# Mutating a nanobody against a Rhodobacterales Hint domain

The target was a Hedgehog/Intein (Hint) domain-containing protein from Rhodobacterales, possibly just one domain of it. The site spanned strands and neighboring loops, with both hydrophobic and charged side chains.

Target sequence: MDLETNTAGAAAGGARVDTTQEVTGFCAGTSLMTMDGELPVEHLGAGDRIITRDSGMAVLREVRVRDVELTPIRIKAGSLGHTRPDRDMLIAPDALVHIRDWRAEAMFGARAAMVPARRLIDGEFISPAARTTARVYDLVFDRQHVLYADGLEVASAAV

Starting nanobody (VHH): EVQLVESGGGVVQPGGSLRLSCAASGFTDNFLIMYWYRQAAGIERELIARIFITGSTYYVDSVKGRFTISRDNSENTMYLQMNSLRAEDTGLYYCAKEGYGDSDDDLDIWGQGTLVTVSS

Backbone model:
Amino acid sequence: MDLETNTAGAAAGGARVDTTQEVTGFCAGTSLMTMDGELPVEHLGAGDRIITRDSGMAVLREVRVRDVELTPIRIKAGSLGHTRPDRDMLIAPDALVHIRDWRAEAMFGARAAMVPARRLIDGEFISPAARTTARVYDLVFDRQHVLYADGLEVASAAV
Amino acid sequence: EVQLVESGGGVVQPGGSLRLSCAASGFTDNFLIMYWYRQAAGIERELIARIFITGSTYYVDSVKGRFTISRDNSENTMYLQMNSLRAEDTGLYYCAKEGYGDSDDDLDIWGQGTLVTVSS
């Protein structure tokens, strides 16, 4: 099976037209739930104990920091059911969001799904923000987890 | 196997107080997050408060300053202290826990609900 979604991003610098280019990670200013309470992502480091939806507590192995040009997705507080997120937030467009409200059934016929944030755009409560350069944090564990970011359930970096 | 049982609901006058309890039973190693929801007639359930095992809390604006969520991790029990009750607080109150899993069995583990009626 051809994994065309990842090959251009991994294979060649300058393959700029690859439609598989993803921007994931946590934007600066996002707060993560940890065993030490809710902390800004820019304060996290290796060894921190992060609360995950899928596995309980997981130990953070690495934080990768980069400045990247992206079009963040603005998600208004409460717009994703169950009053999530807790406040307005910006999220990378390809960050995977765990949804378990009516959208999961409507879009996928499932009780829950992991969906890129850009797929959640509705033009009113969830919309693209201005294109900008932003500091983005990849939270790396031994395997991918679902974390609580400003109350939203968002995947950590792919391993 | 995991069960949640709410108690403490009843009829109270406006301005009164009630304390709800949610007792969890069954074997589980993951009560990291517990929730209180409420449901008024004809309306979807709404989250009103959330508490993490760390003690961190969240409240919706309509209950901030009036309701206090707390938990006793040694007893696997969560509480909701409701003060300054209003008619709009009338509804069926559910506790819920969010479990984890590597399967689609996720999680909406709910109690049966306890009814709160605020009327004069």

All structures and binding effects below were predicted by a model, so experiments might show something different. Numbering runs sequentially along each chain, without an antibody scheme, and every mutation was in the nanobody.

## 1. F52->I and E98->V

Predicted affinity rose with F52->I in CDR2 and E98->V in CDR3, and this mutant replaced the start as the running best. F52 had rested on target M33, I51 and Y148, whereas the smaller isoleucine touched target M33 and G37. Binder I33 and R50 now reached target M33 too, and R50 gained a salt bridge to target E38, perhaps because the ring was out of the way.

V98 still touched target R53 but gave up the glutamate's salt bridges to target R53 and R100 and its hydrogen bond to target Y148. It also removed a negative charge near target E153. Either mutation could have driven the gain.

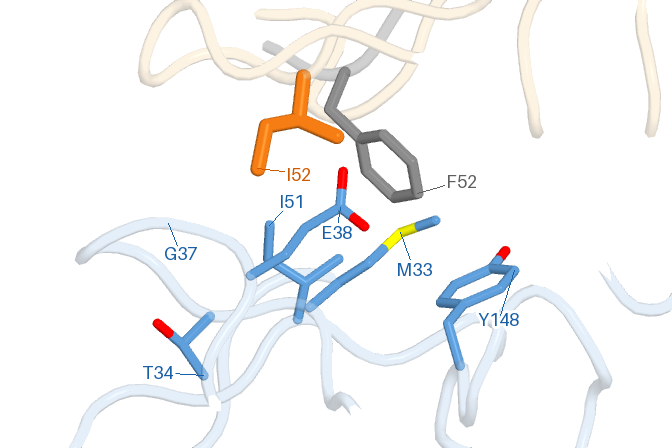
F52->I near target M33, G37, E38, I51 and Y148, with the old side chain gray, the new one orange and target residues blue. Here and below, any dashes link polar atoms that lie close in one sampled model; a bond that most other predictions lack is treated as absent in the text.

## 2. G101->L and D105->P

The CDR3 pair G101->L and D105->P lowered predicted affinity and was dropped. Position 101 went from grazing target D54 to grazing target R53. P105 lay against target R111, which the aspartate had only brushed, and binder D106 gained a salt bridge to that arginine. These contacts did not explain the loss, though replacing a glycine and adding a proline may have restricted the loop unfavorably.

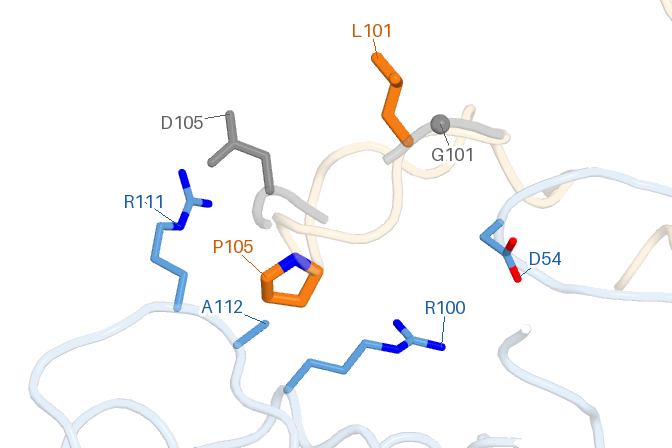
G101->L and D105->P with target D54, R100, R111 and A112.

## 3. T54->V

With T54->V in CDR2, predicted affinity stayed about level, and the running best kept its threonine. Both side chains sat against target M35. Valine has nearly the same shape with a methyl in place of the hydroxyl, so the hydroxyl probably mattered little.

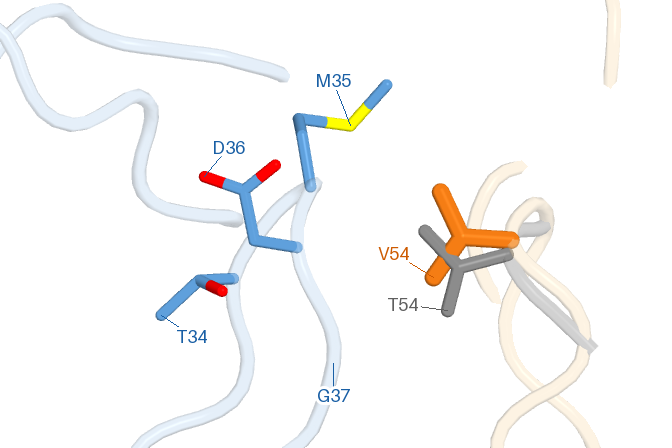
T54->V beside target T34, M35, D36 and G37.

## 4. Y58->F

Y58->F in CDR2 raised predicted affinity and was carried forward. The tyrosine had packed against target D86, and phenylalanine kept that contact while adding target T83. Removing the hydroxyl may have let the ring settle closer to this loop, or avoided the cost of partly burying a polar group.

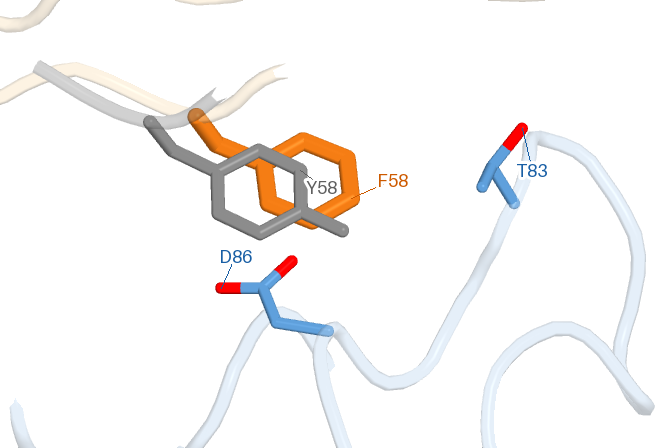
Y58->F with target T83 and D86.

## 5. D104->P and D106->Y

Combining D104->P and D106->Y in CDR3 brought a rise in predicted affinity, so both joined the running best. Position 104 had no stable contact with the target before or after. D106 had only skimmed target R53, while Y106 made a backbone hydrogen bond with it, and binder V98 picked up packing against the same arginine, as seen in mutant 1. A better-positioned loop was a plausible cause, but the two contributions could not be separated.

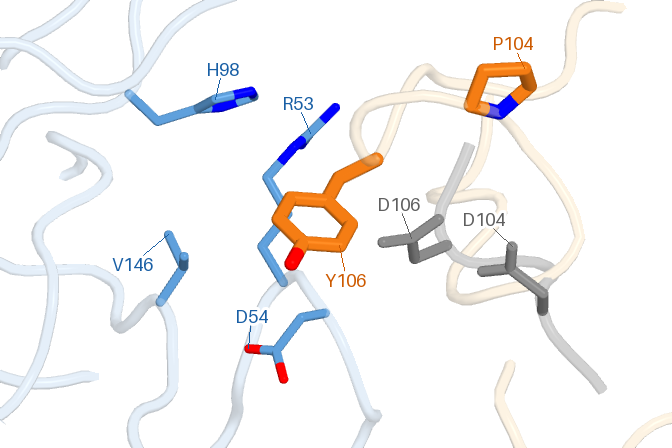
D104->P and D106->Y near target R53, D54, H98 and V146, with the old binder overlaid on the new pose.

## 6. L32->S and I53->W

Predicted affinity fell sharply for L32->S in CDR1 with I53->W in CDR2, and neither was kept. L32 had covered target M35, I51 and G56, and I53 had also leaned on target M35. The mutant could not be placed reliably, leaving its contacts unknown. Serine may have stripped away hydrophobic packing, tryptophan may have been too bulky, or both.

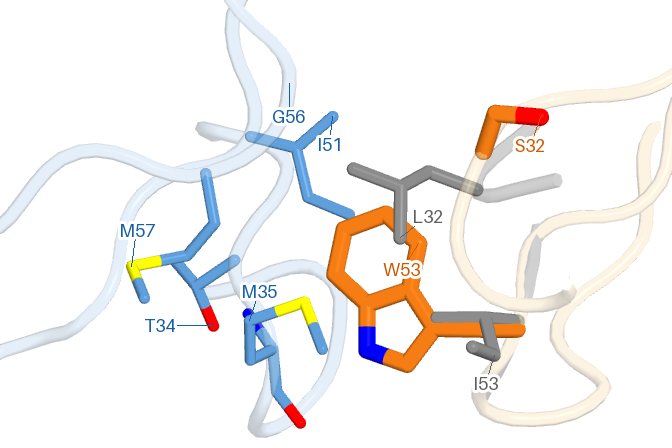
L32->S and I53->W laid onto the earlier design's pose, near target M35, I51, G56 and M57.

## 7. F58->K

F58->K caused a large fall in predicted affinity, so phenylalanine stayed. Lysine traded the ring's packing on target T83 and D86 for salt bridges to target E38 and D86. Meanwhile binder R50 lost its bridge to target D86, framework L47 its backbone hydrogen bond to target T83, and T54 its contact with target G37. The lysine probably competed for acids that R50 already served, so its salt bridges were poor compensation for the ring.

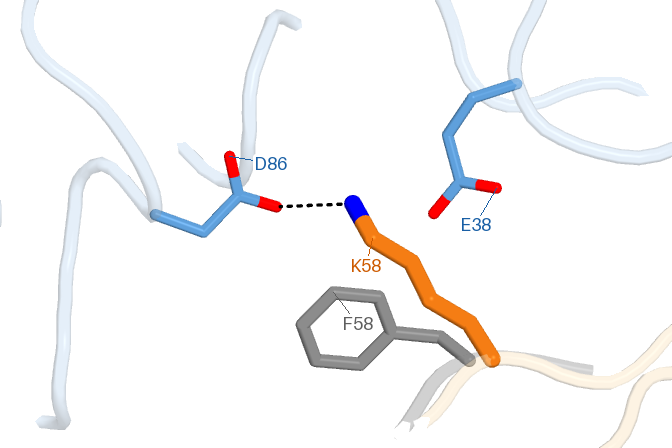
F58->K with target E38 and D86, the old binder superimposed on the new pose.

## 8. I52->L

Predicted affinity was essentially unchanged by I52->L, and isoleucine remained. Leucine held the contact with target M33 and added target E38, while binder L47 lost its backbone hydrogen bond to target T83. The position seemed to accept either branching pattern in an aliphatic side chain of this size.

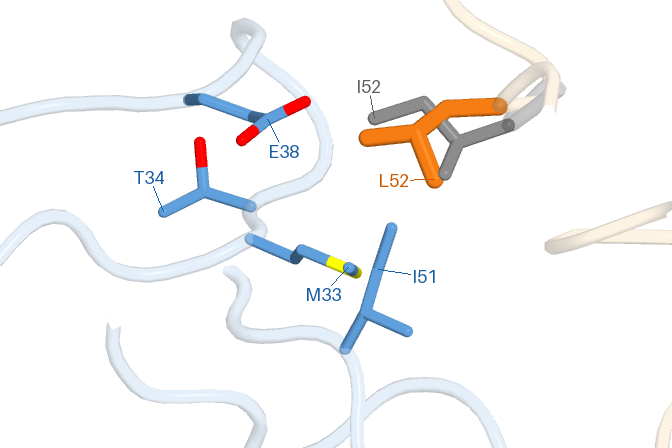
I52->L among target M33, T34, E38 and I51.

## 9. I52->N and S56->K

Together, I52->N and S56->K in CDR2 sent predicted affinity steeply down and were discarded. I52 had touched target M33, and S56 had hydrogen-bonded to target E38. No dependable binding mode emerged for the mutant. A polar amide may have suited the methionine poorly, and lysine, despite its complementary charge, may not have fitted where serine did.

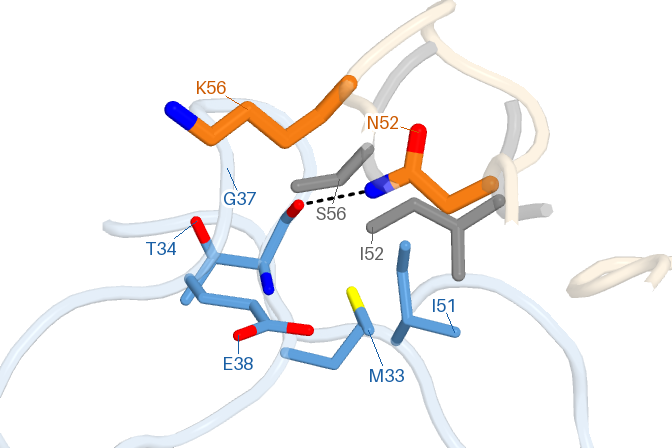
I52->N and S56->K near target M33, G37, E38 and I51.

## 10. R50->K

After R50->K in CDR2, predicted affinity fell a long way, and arginine was retained. Like arginine, lysine packed against target M33 and bridged to target E38 and D86, so its own contacts did not explain the result.

Elsewhere, the binder's framework Y37 stopped packing on target H82 and moved its hydrogen bond to that residue's backbone. Binder T54 lost target G37, although I52 gained target M35 and I51. Arginine's longer reach and flat guanidinium group may have held a geometry that lysine could not reproduce.

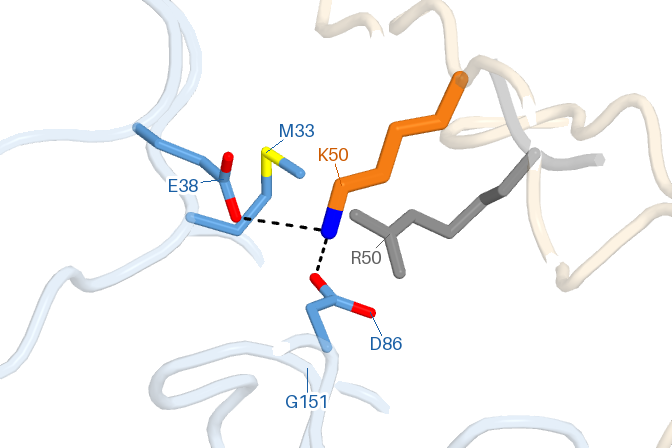
R50->K with target M33, E38, D86 and G151.

## 11. I52->F and Y106->D

The reversions I52->F and Y106->D reduced predicted affinity and were not adopted. F52 again reached target M33, I51 and Y148, but binder I33 and R50 came off target M33, and R50 lost its bridge to target E38. This mirrored mutant 1 and supported the idea that the ring obstructed its neighbors. D106 swapped the backbone hydrogen bond to target R53 for salt bridges to target R53 and R111. Neither reversion could be blamed alone.

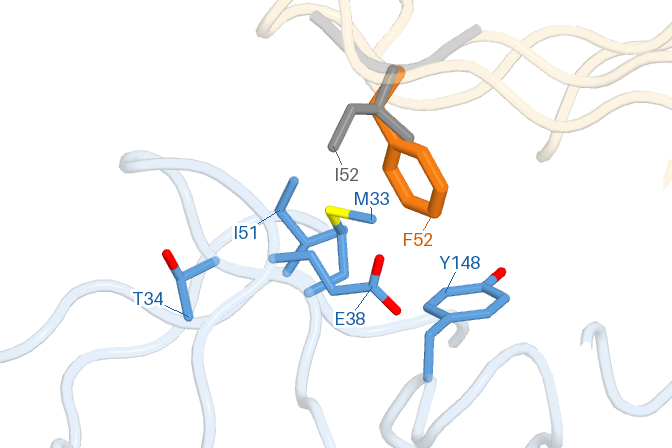
I52->F beside target M33, E38, I51 and Y148.

## 12. L32->Q

L32->Q made predicted affinity fall heavily, leaving the running best as it was. Leucine had lain across target M35, I51 and G56, and with glutamine the complex could not be modelled with confidence. This patch apparently needed a nonpolar partner, which would also fit the serine in mutant 6.

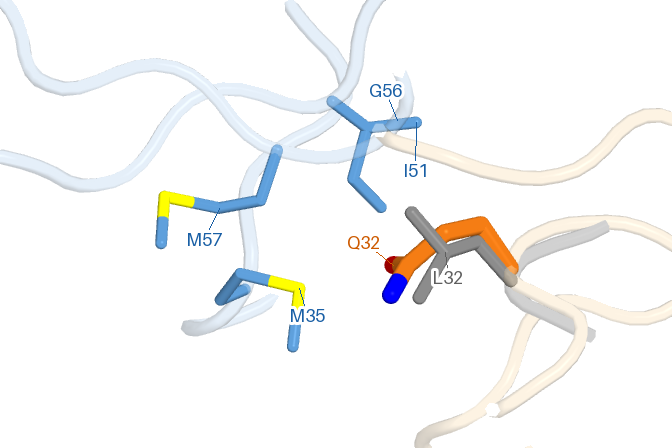
L32->Q placed on the earlier design's pose, with target M35, I51, G56 and M57.

## 13. T54->I and F58->S

A steep fall in predicted affinity followed T54->I with F58->S, and both were set aside. In the running best, T54 lay along target M35, D36 and G37, and F58 against target T83 and D86. The mutant's placement was too uncertain to read contacts from. Loss of the ring was a reasonable suspect given mutant 7, but the larger isoleucine could also have crowded the target loop.

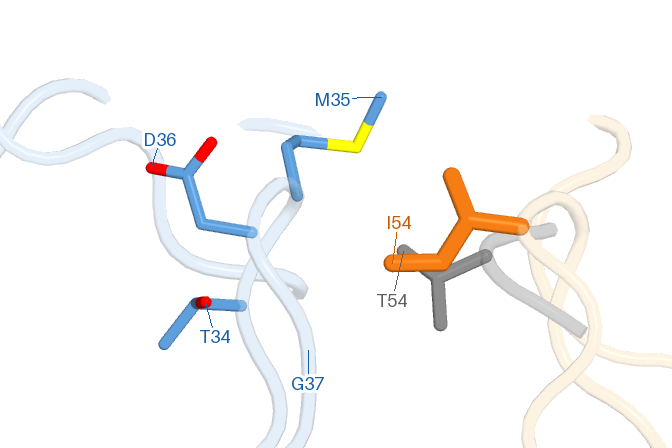
T54->I overlaid on the earlier design's pose, beside target T34, M35, D36 and G37.

## 14. R50->S

Predicted affinity fell far below the running best with R50->S, which was rejected. Arginine had tied together target M33, E38 and D86, and the serine mutant yielded no trustworthy pose. A short, neutral side chain presumably could supply neither the packing nor the salt bridges.

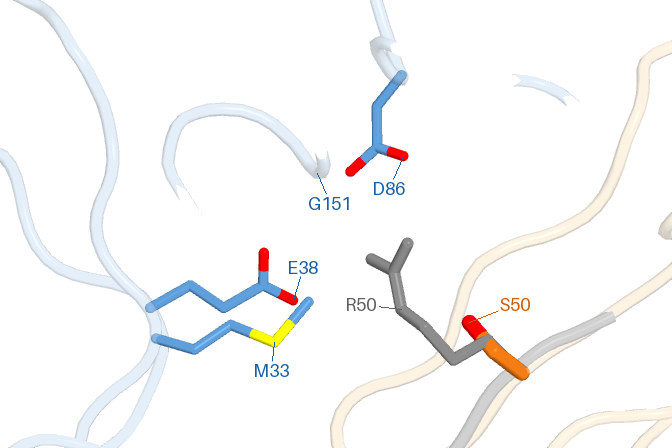
R50->S on the earlier design's pose, with target M33, E38, D86 and G151.

## 15. I52->K

I52->K cut predicted affinity sharply and went no further. Lysine kept isoleucine's contact with target M33 and formed salt bridges to target E38 and D86, but the nanobody sat in a different pose. As at position 58, another positive charge aimed at R50's partners seemed to disrupt the existing arrangement.

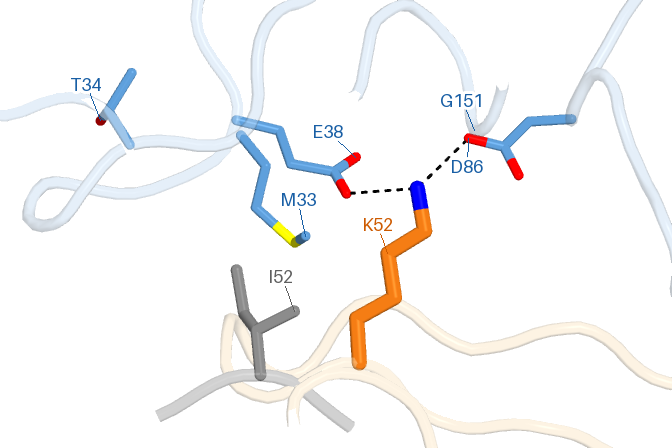
I52->K near target M33, E38 and D86.

## 16. F58->K and Y100->F

For F58->K paired with Y100->F in CDR3, predicted affinity fell markedly, and the running best stood. K58 bridged to target E38 in place of the ring's packing on target T83 and D86. F100 kept the tyrosine's contacts with target S55 and G56 but exchanged target R53 for D54.

The pose shifted. Binder P104 and D105 gained contacts with target R111, while L32 lost target I51, I33 lost target Y148, and Y37 lost its hydrogen bond to target H82. F58->K had been very costly alone, so the effect of Y100->F remained unclear.

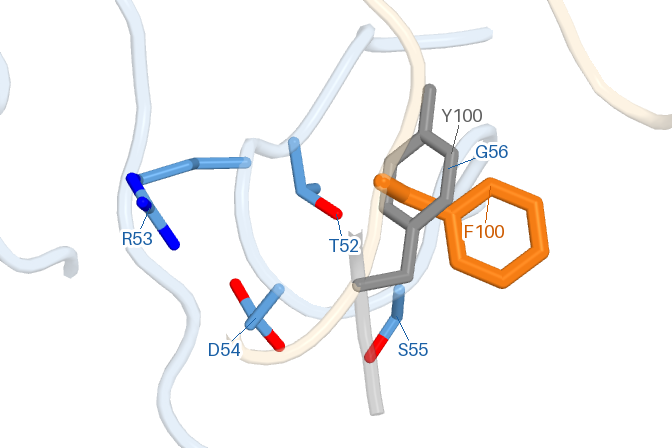
Y100->F with target R53, D54, S55 and G56.

## 17. T54->P and Y100->F

T54->P with Y100->F produced a large fall in predicted affinity, and neither was taken forward. Proline lost threonine's hold on target M35, D36 and G37, and F100 touched target S55 and G56 but no longer R53. Binder S56 also let go of target E38, and Y37 lost its hydrogen bond to target H82. Proline may have distorted CDR2, although Y100->F was never tested alone and could have contributed.

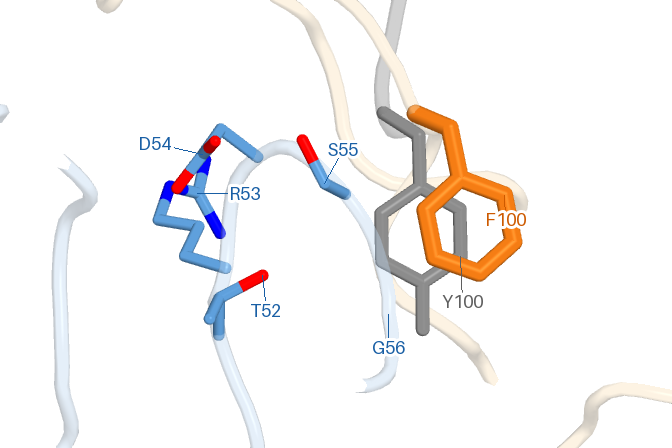
Y100->F alongside the target stretch from T52 to G56.

## The overall best and what the target favored

The best design was mutant 5, which carried F52->I, Y58->F, E98->V, D104->P and D106->Y. Its predicted affinity was far above the start's, and its interface was modelled with confidence.

Final sequence: EVQLVESGGGVVQPGGSLRLSCAASGFTDNFLIMYWYRQAAGIERELIARIIITGSTFYVDSVKGRFTISRDNSENTMYLQMNSLRAEDTGLYYCAKVGYGDSPDYLDIWGQGTLVTVSS

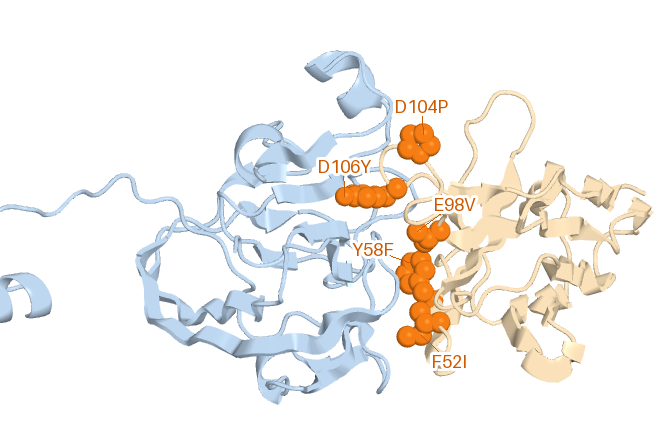
The whole final complex, with the target pale blue, the binder pale orange and side chains that differ from the start as orange spheres.

The predictions favored hydrophobic cover over target M33, M35, I51 and Y148, supplied by binder L32, I33, I53 and an isoleucine or leucine at 52. Beside that patch, they favored arginine specifically at 50 to span target E38 and D86, phenylalanine at 58 against target T83 and D86, and a small branched residue, threonine or valine, at 54.

In the best model, binder Y37, L47 and V60 held target H82 and T83, and S56 hydrogen-bonded to target E38. In CDR3, V98, Y100, Y106 and D108 gathered around target R53, with D108 also bridging to target R100. None of these binder positions was tested alone.

The predictions argued against a polar residue at 32, lysine at 52 or 58, and even the conservative replacement of R50. Proline at 54, serine at 58 and G101->L with D105->P also looked unfavorable, though only on evidence from paired mutations. Overall, preserving the hydrophobic packing and R50's geometry served predicted affinity better than adding salt bridges.